Shaping a helical minibinder against a DUF1439 protein

The site considered here, on a DUF1439 domain-containing protein from Oceanospirillaceae, posed a problem of mixed chemistry. Leucine, isoleucine and phenylalanine side chains from loops, strands and a helix lay among arginines, serines and exposed backbone. A 67-residue minibinder had to cover the nonpolar surface without leaving nearby polar groups cut off from both water and hydrogen-bonding partners. All structures and binding effects described here were predicted by computation, and none was measured in a laboratory.

Target sequence: MKKIYAALTGPRSALLLIMVLASAVSDAYEMRVSELQLQQALNERMPLIQQRGIFTLTLTQPQLTLLKDHQRAQIRAHARVVTRIGLQSQGMVTVDGKVRYQKDNYSFFIDDARVTELDLKGLSASLQPQLISILQNAVVPEMEKQPVYTLSDQEMTQAMARMMLQDVRIEGNEVVLELNPF

Starting binder sequence: SPEETREIIRQLTKKAYELKRQLQEAQAAGASPEIIESLQRALLNTGNEITLNEERLAEEEAEEAAQ

Backbone model:
């Protein structure tokens, strides 16, 4: 306690001034990652192949859309379902989830992912809720384990971001990285 | 028990192959959309049951290994 008050009234006033300056300097530096960069990184993670029980799901050709108003990323992809017993179908799946940065591995993940649309050729539309539930249980846990993007240590700007990144948000068609240089 | 769960999986797998065969025959015969949907639903339900029982079996085997 005395050190804080001493900073207010004498040589320790530099400590209070530092706290005021830290507050002013706490305006984060920003780095922006475009939807295109995220799309390219996602493309390199495909195909995503998941097996659960008799079902094998293959996802390809992802289309990423950033949903600013909800702070979520949406992925629409081609889905192919094959069973151990030889039944197969293909179509489109839409998943959205919250973007999270994990500092320990410098990577971005999708959390709380939800399958919102599923359209498989040759299957009745009345089966959609059941198919969504199966995909939600089969695919989502594994998708949440895979990074959508990992900051490079080979590119100067990204290497600096790996050292300073504190938080992320979505603005327009970009992910904004909030950086603390200290 | 693991043995009981393995038998359940075996029976469900047999049911899944029978349903697939019935579905293929119904599709080839031009069966009504309602019949096709019923067989598709039964097959998906059976597949999900196999999945759940395979997960149950893994848990039961892990419990035995820990004893």
């Amino acid at each position: 306690m005395k050190k804080i008050y001493a900073a207010l009234t004498g040589p320790r006033s530099a400590l209070l001034l530092i706290m005021v300056l830290a507050s002013a300097v706490s305006d984060a530096y920003e780095m922006r990652v475009s939807e295109l960069q995220l799309q390219q990184a996602l493309n390199e993670r495909m195909p995503l192949i998941q097996q659960r029980g008799i079902f094998t799901l293959t996802l390809t050709q992802p289309q990423l859309t950033l949903l600013k108003d909800h702070q979520r990323a949406q992925i629409r992809a081609h889905a192919r379902v094959v069973t151990r017993i030889g039944l197969q179908s293909q179509g489109m799946v839409t998943v959205d989830g919250k973007v999270r940065y994990q500092k320990d591995n410098y990577s971005f993940f999708i959390d709380d992912a939800r399958v919102t649309e599923l359209d498989l050729k040759g299957l009745s539309a009345s089966l959609q809720p059941q198919l969504i539930s199966i995909l939600q249980n089969a695919v989502v846990p594994e998708m949440e384990k895979q990074p959508v993007y990992t900051l490079s240590d080979q590119e100067m700007t990204q290497a600096m971001a790996r050292m300073m990144l504190q938080d992320v948000r979505i603005e327009g068609n970009e992910v904004v990285l909030e950086l603390n240089p200290f | 028990s693991p043995e009981e769960t393995r038998e359940i999986i075996r029976q469900l797998t047999k049911k899944a192959y029978e349903l697939k065969r019935q579905l293929q025959e119904a599709q080839a015969a031009g069966a009504s959309p309602e019949i096709i949907e019923s067989l598709q639903r039964a097959l998906l339900n059976t597949g999900n049951e196999i999945t759940l029982n395979e997960e149950r079996l893994a848990e039961e085997e892990a419990e035995e290994a820990a004893q």

The starting design met the target mainly through its second helix, while the first helix rested against the loop containing target I85. Each trial introduced mutations into the parent sequence, meaning the best design up to that point. Mutations always refer to the binder, and the residues they contact belong to the target.

Trial 1. The first variant combined Y17Q, R41I and T51M. In helix 1, Y17 had rested on target I85; in helix 2, R41 had lain against L127, and T51 against R52 and G53. The combination was a predicted loss for binding. No reliable complex emerged, so the cause remained uncertain, although methionine may have been too long for the space beside the target backbone.

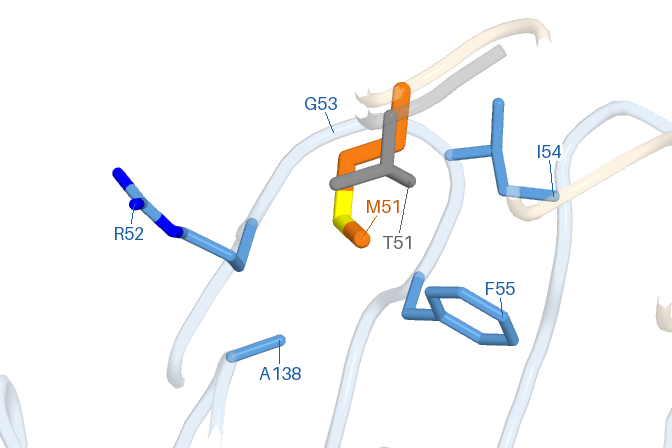
T51M is shown near target R52, G53, I54 and F55, with the old side chain gray, the new one orange and target residues blue. The close-ups each come from a single predicted structure, whose polar contacts are dashed; the text counts only contacts that most of the models share.

Trial 2. The next mutations were E37D, L52N and E54D. E37 had touched target S124 and hydrogen-bonded to S126, E54 had formed a salt bridge with R84, and L52 had no lasting partner. The set is best thought of as neutral for predicted binding, and it was not retained. Both aspartates preserved the glutamates' contacts, while N52 stayed uninvolved. These polar interactions apparently tolerated a slightly shorter reach.

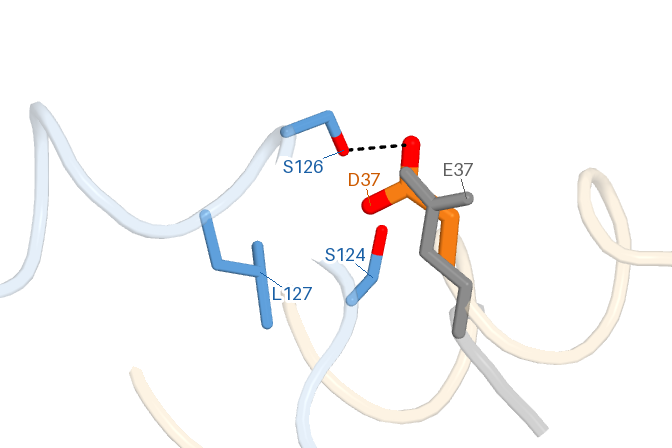
E37D is shown beside target S124, S126 and L127.

Trial 3. Q40R, L43Y and T51I altered helix 2. Q40 had hydrogen-bonded to the backbone of target G122 and S124 and touched L123 and L127. L43 had contacted I85 and L87, and T51 had met R52 and G53. Predicted association was disfavored relative to the parent sequence, and the binder could not be placed with confidence. Arginine may have suited the backbone poorly compared with glutamine's compact amide, or tyrosine may have crowded the aliphatic patch.

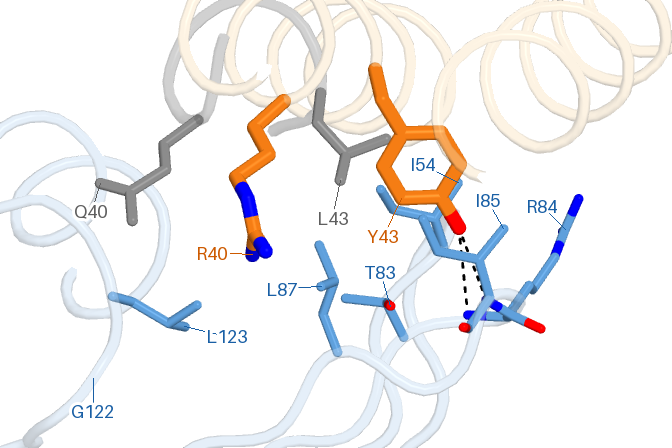
L43Y and Q40R are shown with target I85, L87, G122 and L123.

Trial 4. Y17F, R41E and E55R changed the residues that had touched target I85, touched L127 and paired with R52, respectively. Of the two, the parent sequence and this variant, the better predicted binder was the parent. The variant had no dependable binding geometry. E55R would have put a positive charge opposite target R52, a plausible liability, though not one tested alone.

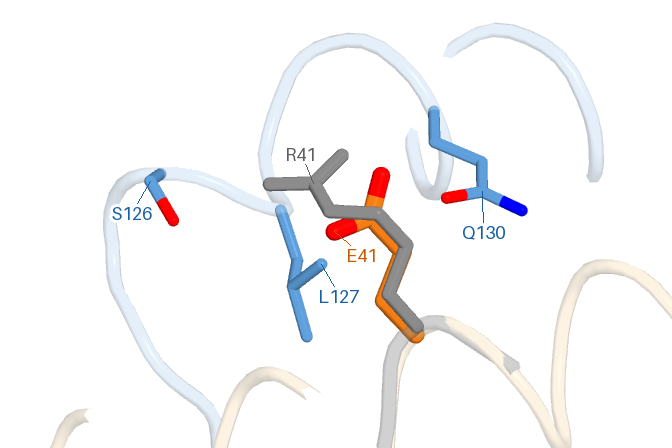
R41E is shown near target S126, L127 and Q130, with the variant laid onto the earlier design's pose.

Trial 5. This variant carried Y17M, N48V and E54Q. Y17 had contacted target I85, N48 had only grazed F55 and I134, and E54 had paired with R84. The mutations made the binder bind about as well as before in the prediction, and the parent sequence was kept. The pose shifted, bringing V48 against target F55, L123 and L127. M17 had no stable contact, Q54 merely brushed G53 and I54, and binder E37 left S124 and S126. New nonpolar packing may have offset the lost polar interactions.

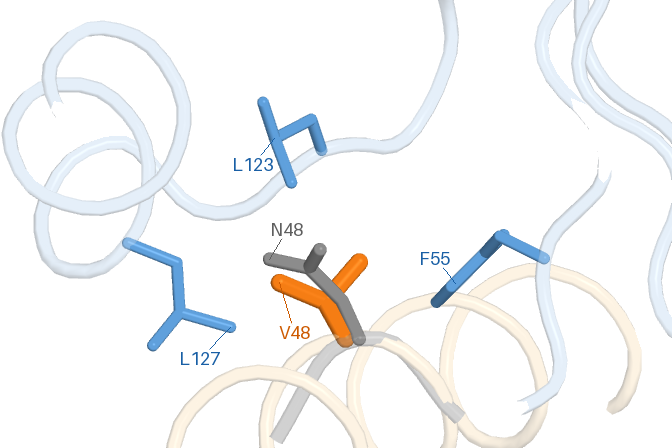
N48V is shown against target F55, L123 and L127, with the old binder laid onto the new pose.

Trial 6. A16P, L43M and N45A were introduced together. A16 had touched target I85, L43 had covered I85 and L87, and N45 had hydrogen-bonded to Q130. Predicted recognition of the target was poorer, with no well-defined complex. Proline could have distorted helix 1, and alanine could not have supplied the side-chain hydrogen bond to Q130.

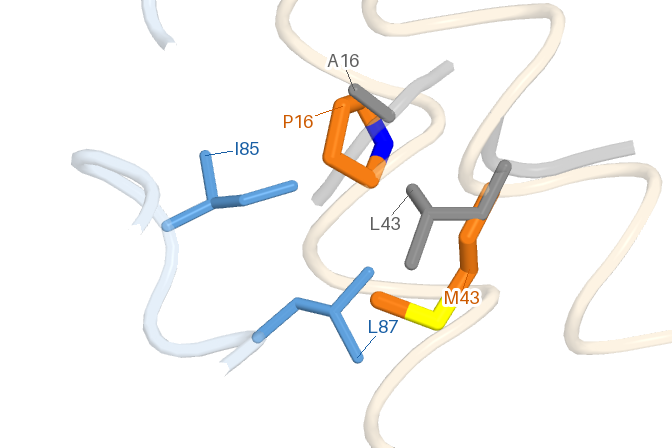
L43M and A16P are shown beside target I85 and L87.

Trial 7. E37Y, G47M and E54D were tested next. E37 had engaged target S124 and S126, G47 had scarcely reached I54 and F55, and E54 had paired with R84. The combination was a large predicted gain for binding and became the parent sequence. M47 extended across target I54, F55, T83, I85 and L87. Y37 lay on S126 and L127, while D54 kept its salt bridge and added contact with G53. Binder T51 also gained a hydrogen bond to the backbone of target I54. Filling the space left by glycine with a flexible, nonpolar, helix-friendly residue was an attractive explanation, although the effect of G47M was not isolated.

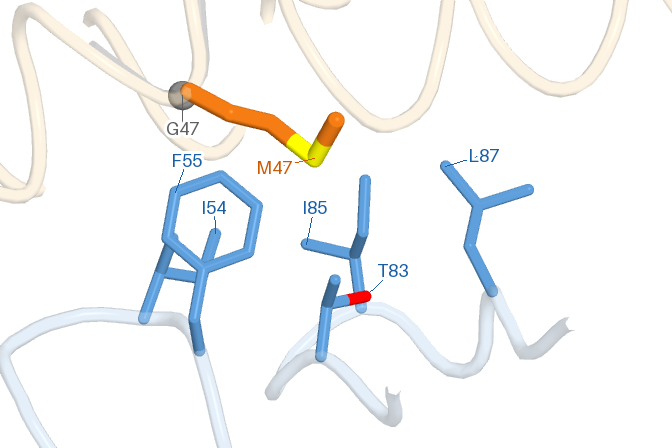
G47M is shown among target I54, F55, T83, I85 and L87.

Trial 8. T13F, A16M and K20L all lay in helix 1. T13 had skimmed target I85, A16 had rested on it, and K20 had hydrogen-bonded to its backbone while touching L87. The set amounted to a large downgrade in predicted binding, and no credible placement was found. Leucine could not have replaced lysine's hydrogen bond, and the larger residues at 13 and 16 may have crowded the loop.

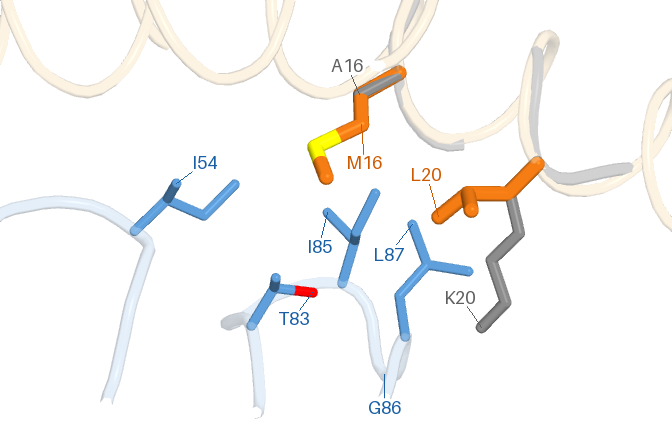
K20L and A16M are shown near target I85, G86 and L87, with the variant laid onto the earlier design's pose.

Trial 9. Y37A, N48D and E55R replaced the tyrosine on target S126 and L127, the asparagine now touching I134, and the glutamate paired with R52. Predicted association was strongly disfavored relative to the parent sequence. The arrangement of the complex was unresolved, but two electrostatic penalties were conceivable: a carboxylate against nonpolar I134, and an arginine facing R52.

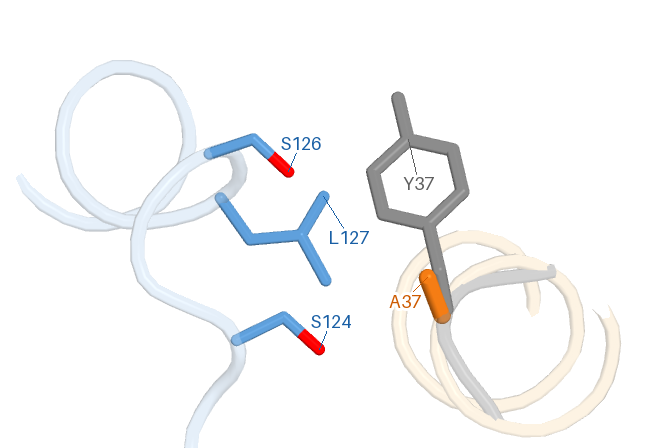
Y37A is shown near target S124, S126 and L127, with the variant laid onto the earlier design's pose.

Trial 10. This trial combined Y17F, Y37F and L43Q. Y17 had contacted target I85, Y37 had contacted S126 and L127, and L43 had contacted L87. Between parent sequence and variant, the better predicted binder was by far the parent. The variant yielded no trustworthy complex. Placing a polar amide against L87 may have been costly, although neither tyrosine hydroxyl could be ruled out as a contributor.

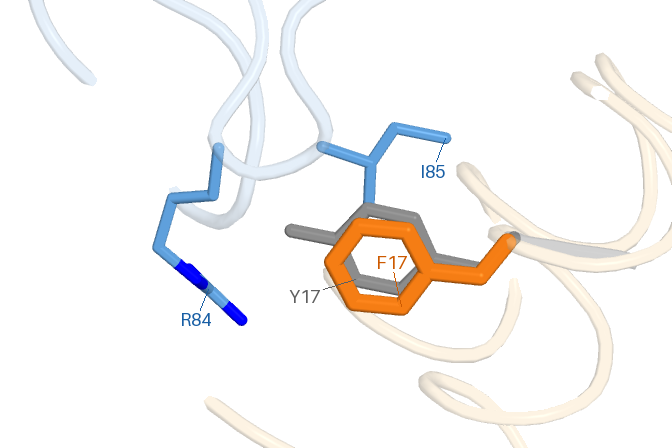
Y17F is shown beside target R84 and I85, with the variant laid onto the earlier design's pose.

Trial 11. A16I, N48W and E55N changed residues that had met target I85, I134 and R52, respectively. In the prediction, these mutations made the binder bind much worse, leaving its position uncertain. Isoleucine and tryptophan may have been too bulky for their sites, and neutral asparagine could not have maintained the salt bridge.

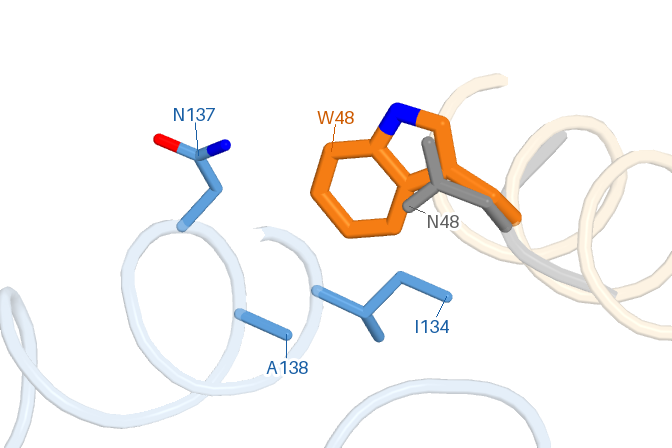
N48W is shown near target I134, N137 and A138.

Trial 12. The mutations were Y17R, M47L and E55D. Y17 had touched target I85, M47 had spanned the patch from I54 and F55 to T83, I85 and L87, and E55 had both lain against R52 and paired with it. Predicted recognition was poorer. R17 still touched I85 and D55 kept the salt bridge without the packing, but L47 reached only I54 and F55. The hydrogen bond from binder T51 to the target backbone also disappeared. Leucine's shorter, branched side chain probably bridged the patch less well, though the other mutations may have contributed.

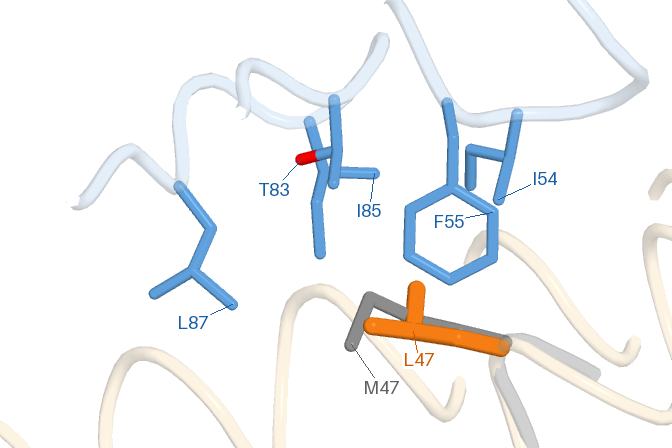
M47L is shown among target I54, F55, T83, I85 and L87.

Trial 13. Y37S, N48I and L52N were combined. Y37 had lain on target S126 and L127, N48 had touched I134, and L52 had no regular partner. The set was a predicted gain for binding and was carried forward as the parent sequence. S37 hydrogen-bonded to target S126, as did binder R41. I48 rested on I134, N52 remained uninvolved, and binder L44 exchanged contact with L127 for L131. A small polar residue beside serine and an aliphatic one beside isoleucine plausibly improved the chemical match, but their contributions could not be separated.

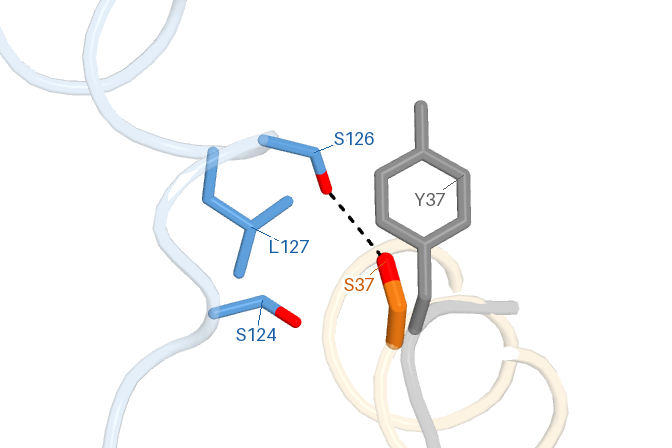
Y37S is shown beside target S124, S126 and L127.

Trial 14. L44H, I50V and D54S followed. L44 had contacted target Q130, L131 and I134, I50 had touched I54, and D54 had met G53 and paired with R84. These mutations could be regarded as neutral for predicted binding, and they were not adopted. The pose, however, was different. H44 hydrogen-bonded to target Y29 and lay against Y29 and F182, V50 and S54 touched M31, and S54 bonded to the backbone of R32. The similar outcome therefore did not show that the original interface tolerated these mutations.

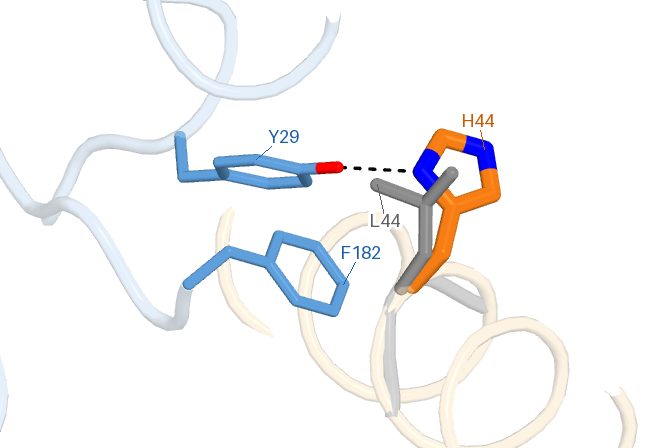
L44H is shown with target Y29 and F182, with the old binder laid onto the new pose.

Trial 15. This variant carried A16V, M47F and I50V. A16 had only lightly touched target I85, M47 had occupied the patch between F55 and L87, and I50 had contacted I54. Predicted association was strongly disfavored relative to the parent sequence, and no convincing geometry was obtained. A rigid phenyl ring may have been unable to follow the contour that methionine fitted, although either valine could also have mattered.

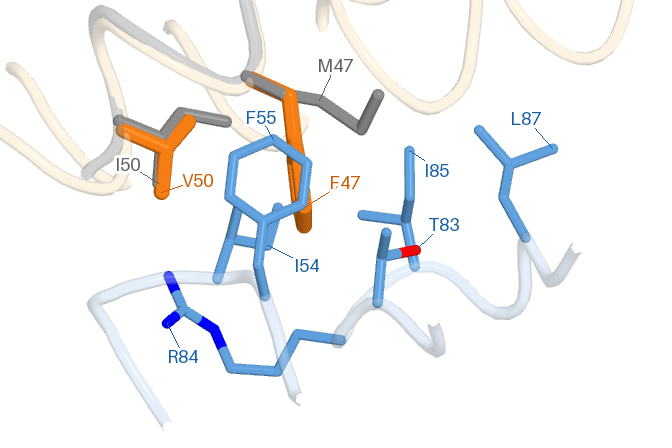
M47F and I50V are shown near target I54, F55, T83, I85 and L87, with the variant laid onto the earlier design's pose.

Trial 16. R41K, L44Q and E55I were applied to helix 2. R41 had hydrogen-bonded to target S126 and touched L127, L44 had covered Q130, L131 and I134, and E55 had paired with R52. Of the two sequences, the parent was much the better predicted binder, and the variant had no clear docking position. Glutamine would have brought polarity to a largely nonpolar contact while isoleucine removed a salt bridge, and either could have been responsible.

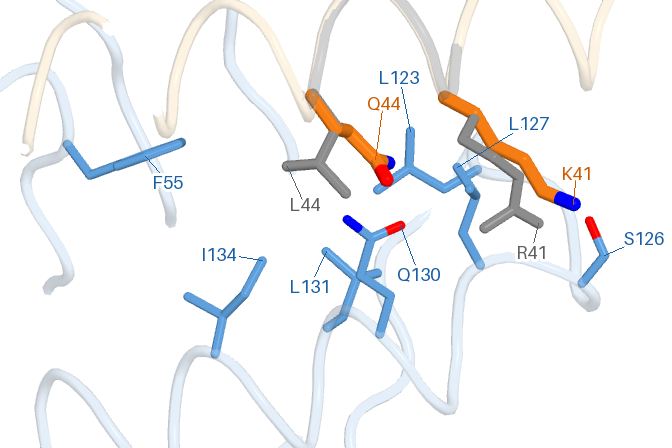
L44Q and R41K are shown near target S126, L127, Q130, L131 and I134, with the variant laid onto the earlier design's pose.

The best design overall came from trial 13 and differed from the start by E37S, G47M, N48I, L52N and E54D. Its interface was modelled with confidence, and its predicted binding was far better than that of the starting design.

Final binder sequence: SPEETREIIRQLTKKAYELKRQLQEAQAAGASPEIISSLQRALLNTMIEITNNDERLAEEEAEEAAQ

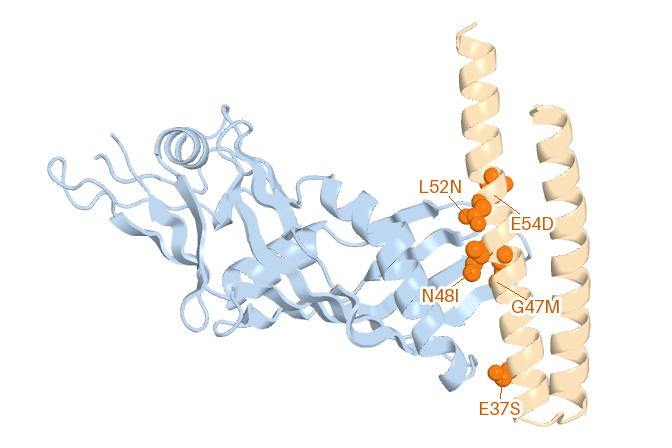
The final complex is shown with the target pale blue, the binder pale orange and the side chains that differ from the start as orange spheres.

The predictions favored a nonpolar core on helix 2. At its center, binder position 47 was best served by a long, flexible methionine reaching target I54, F55, T83, I85 and L87. Aliphatic residues surrounded it: binder L43 against target L87, L44 against L131 and I134, I48 against I134, and I50 against I54.

Around that core, the favored design matched polar groups. Binder S37 and R41 bonded to target S126, and N45 to Q130, while Q40, K20 and T51 bonded to the target backbone. Acidic residues at binder positions 54 and 55 faced target R84 and R52. On helix 1, Y17 covered target I85 and position 16 stayed small.

The predictions argued against positive or neutral residues at binder position 55, glutamine at 43 or 44, a charge or a bulky ring at 48, leucine or phenylalanine at 47, and larger residues or proline at 16. Because every trial changed several residues together, these preferences remain inferences from combinations of mutations.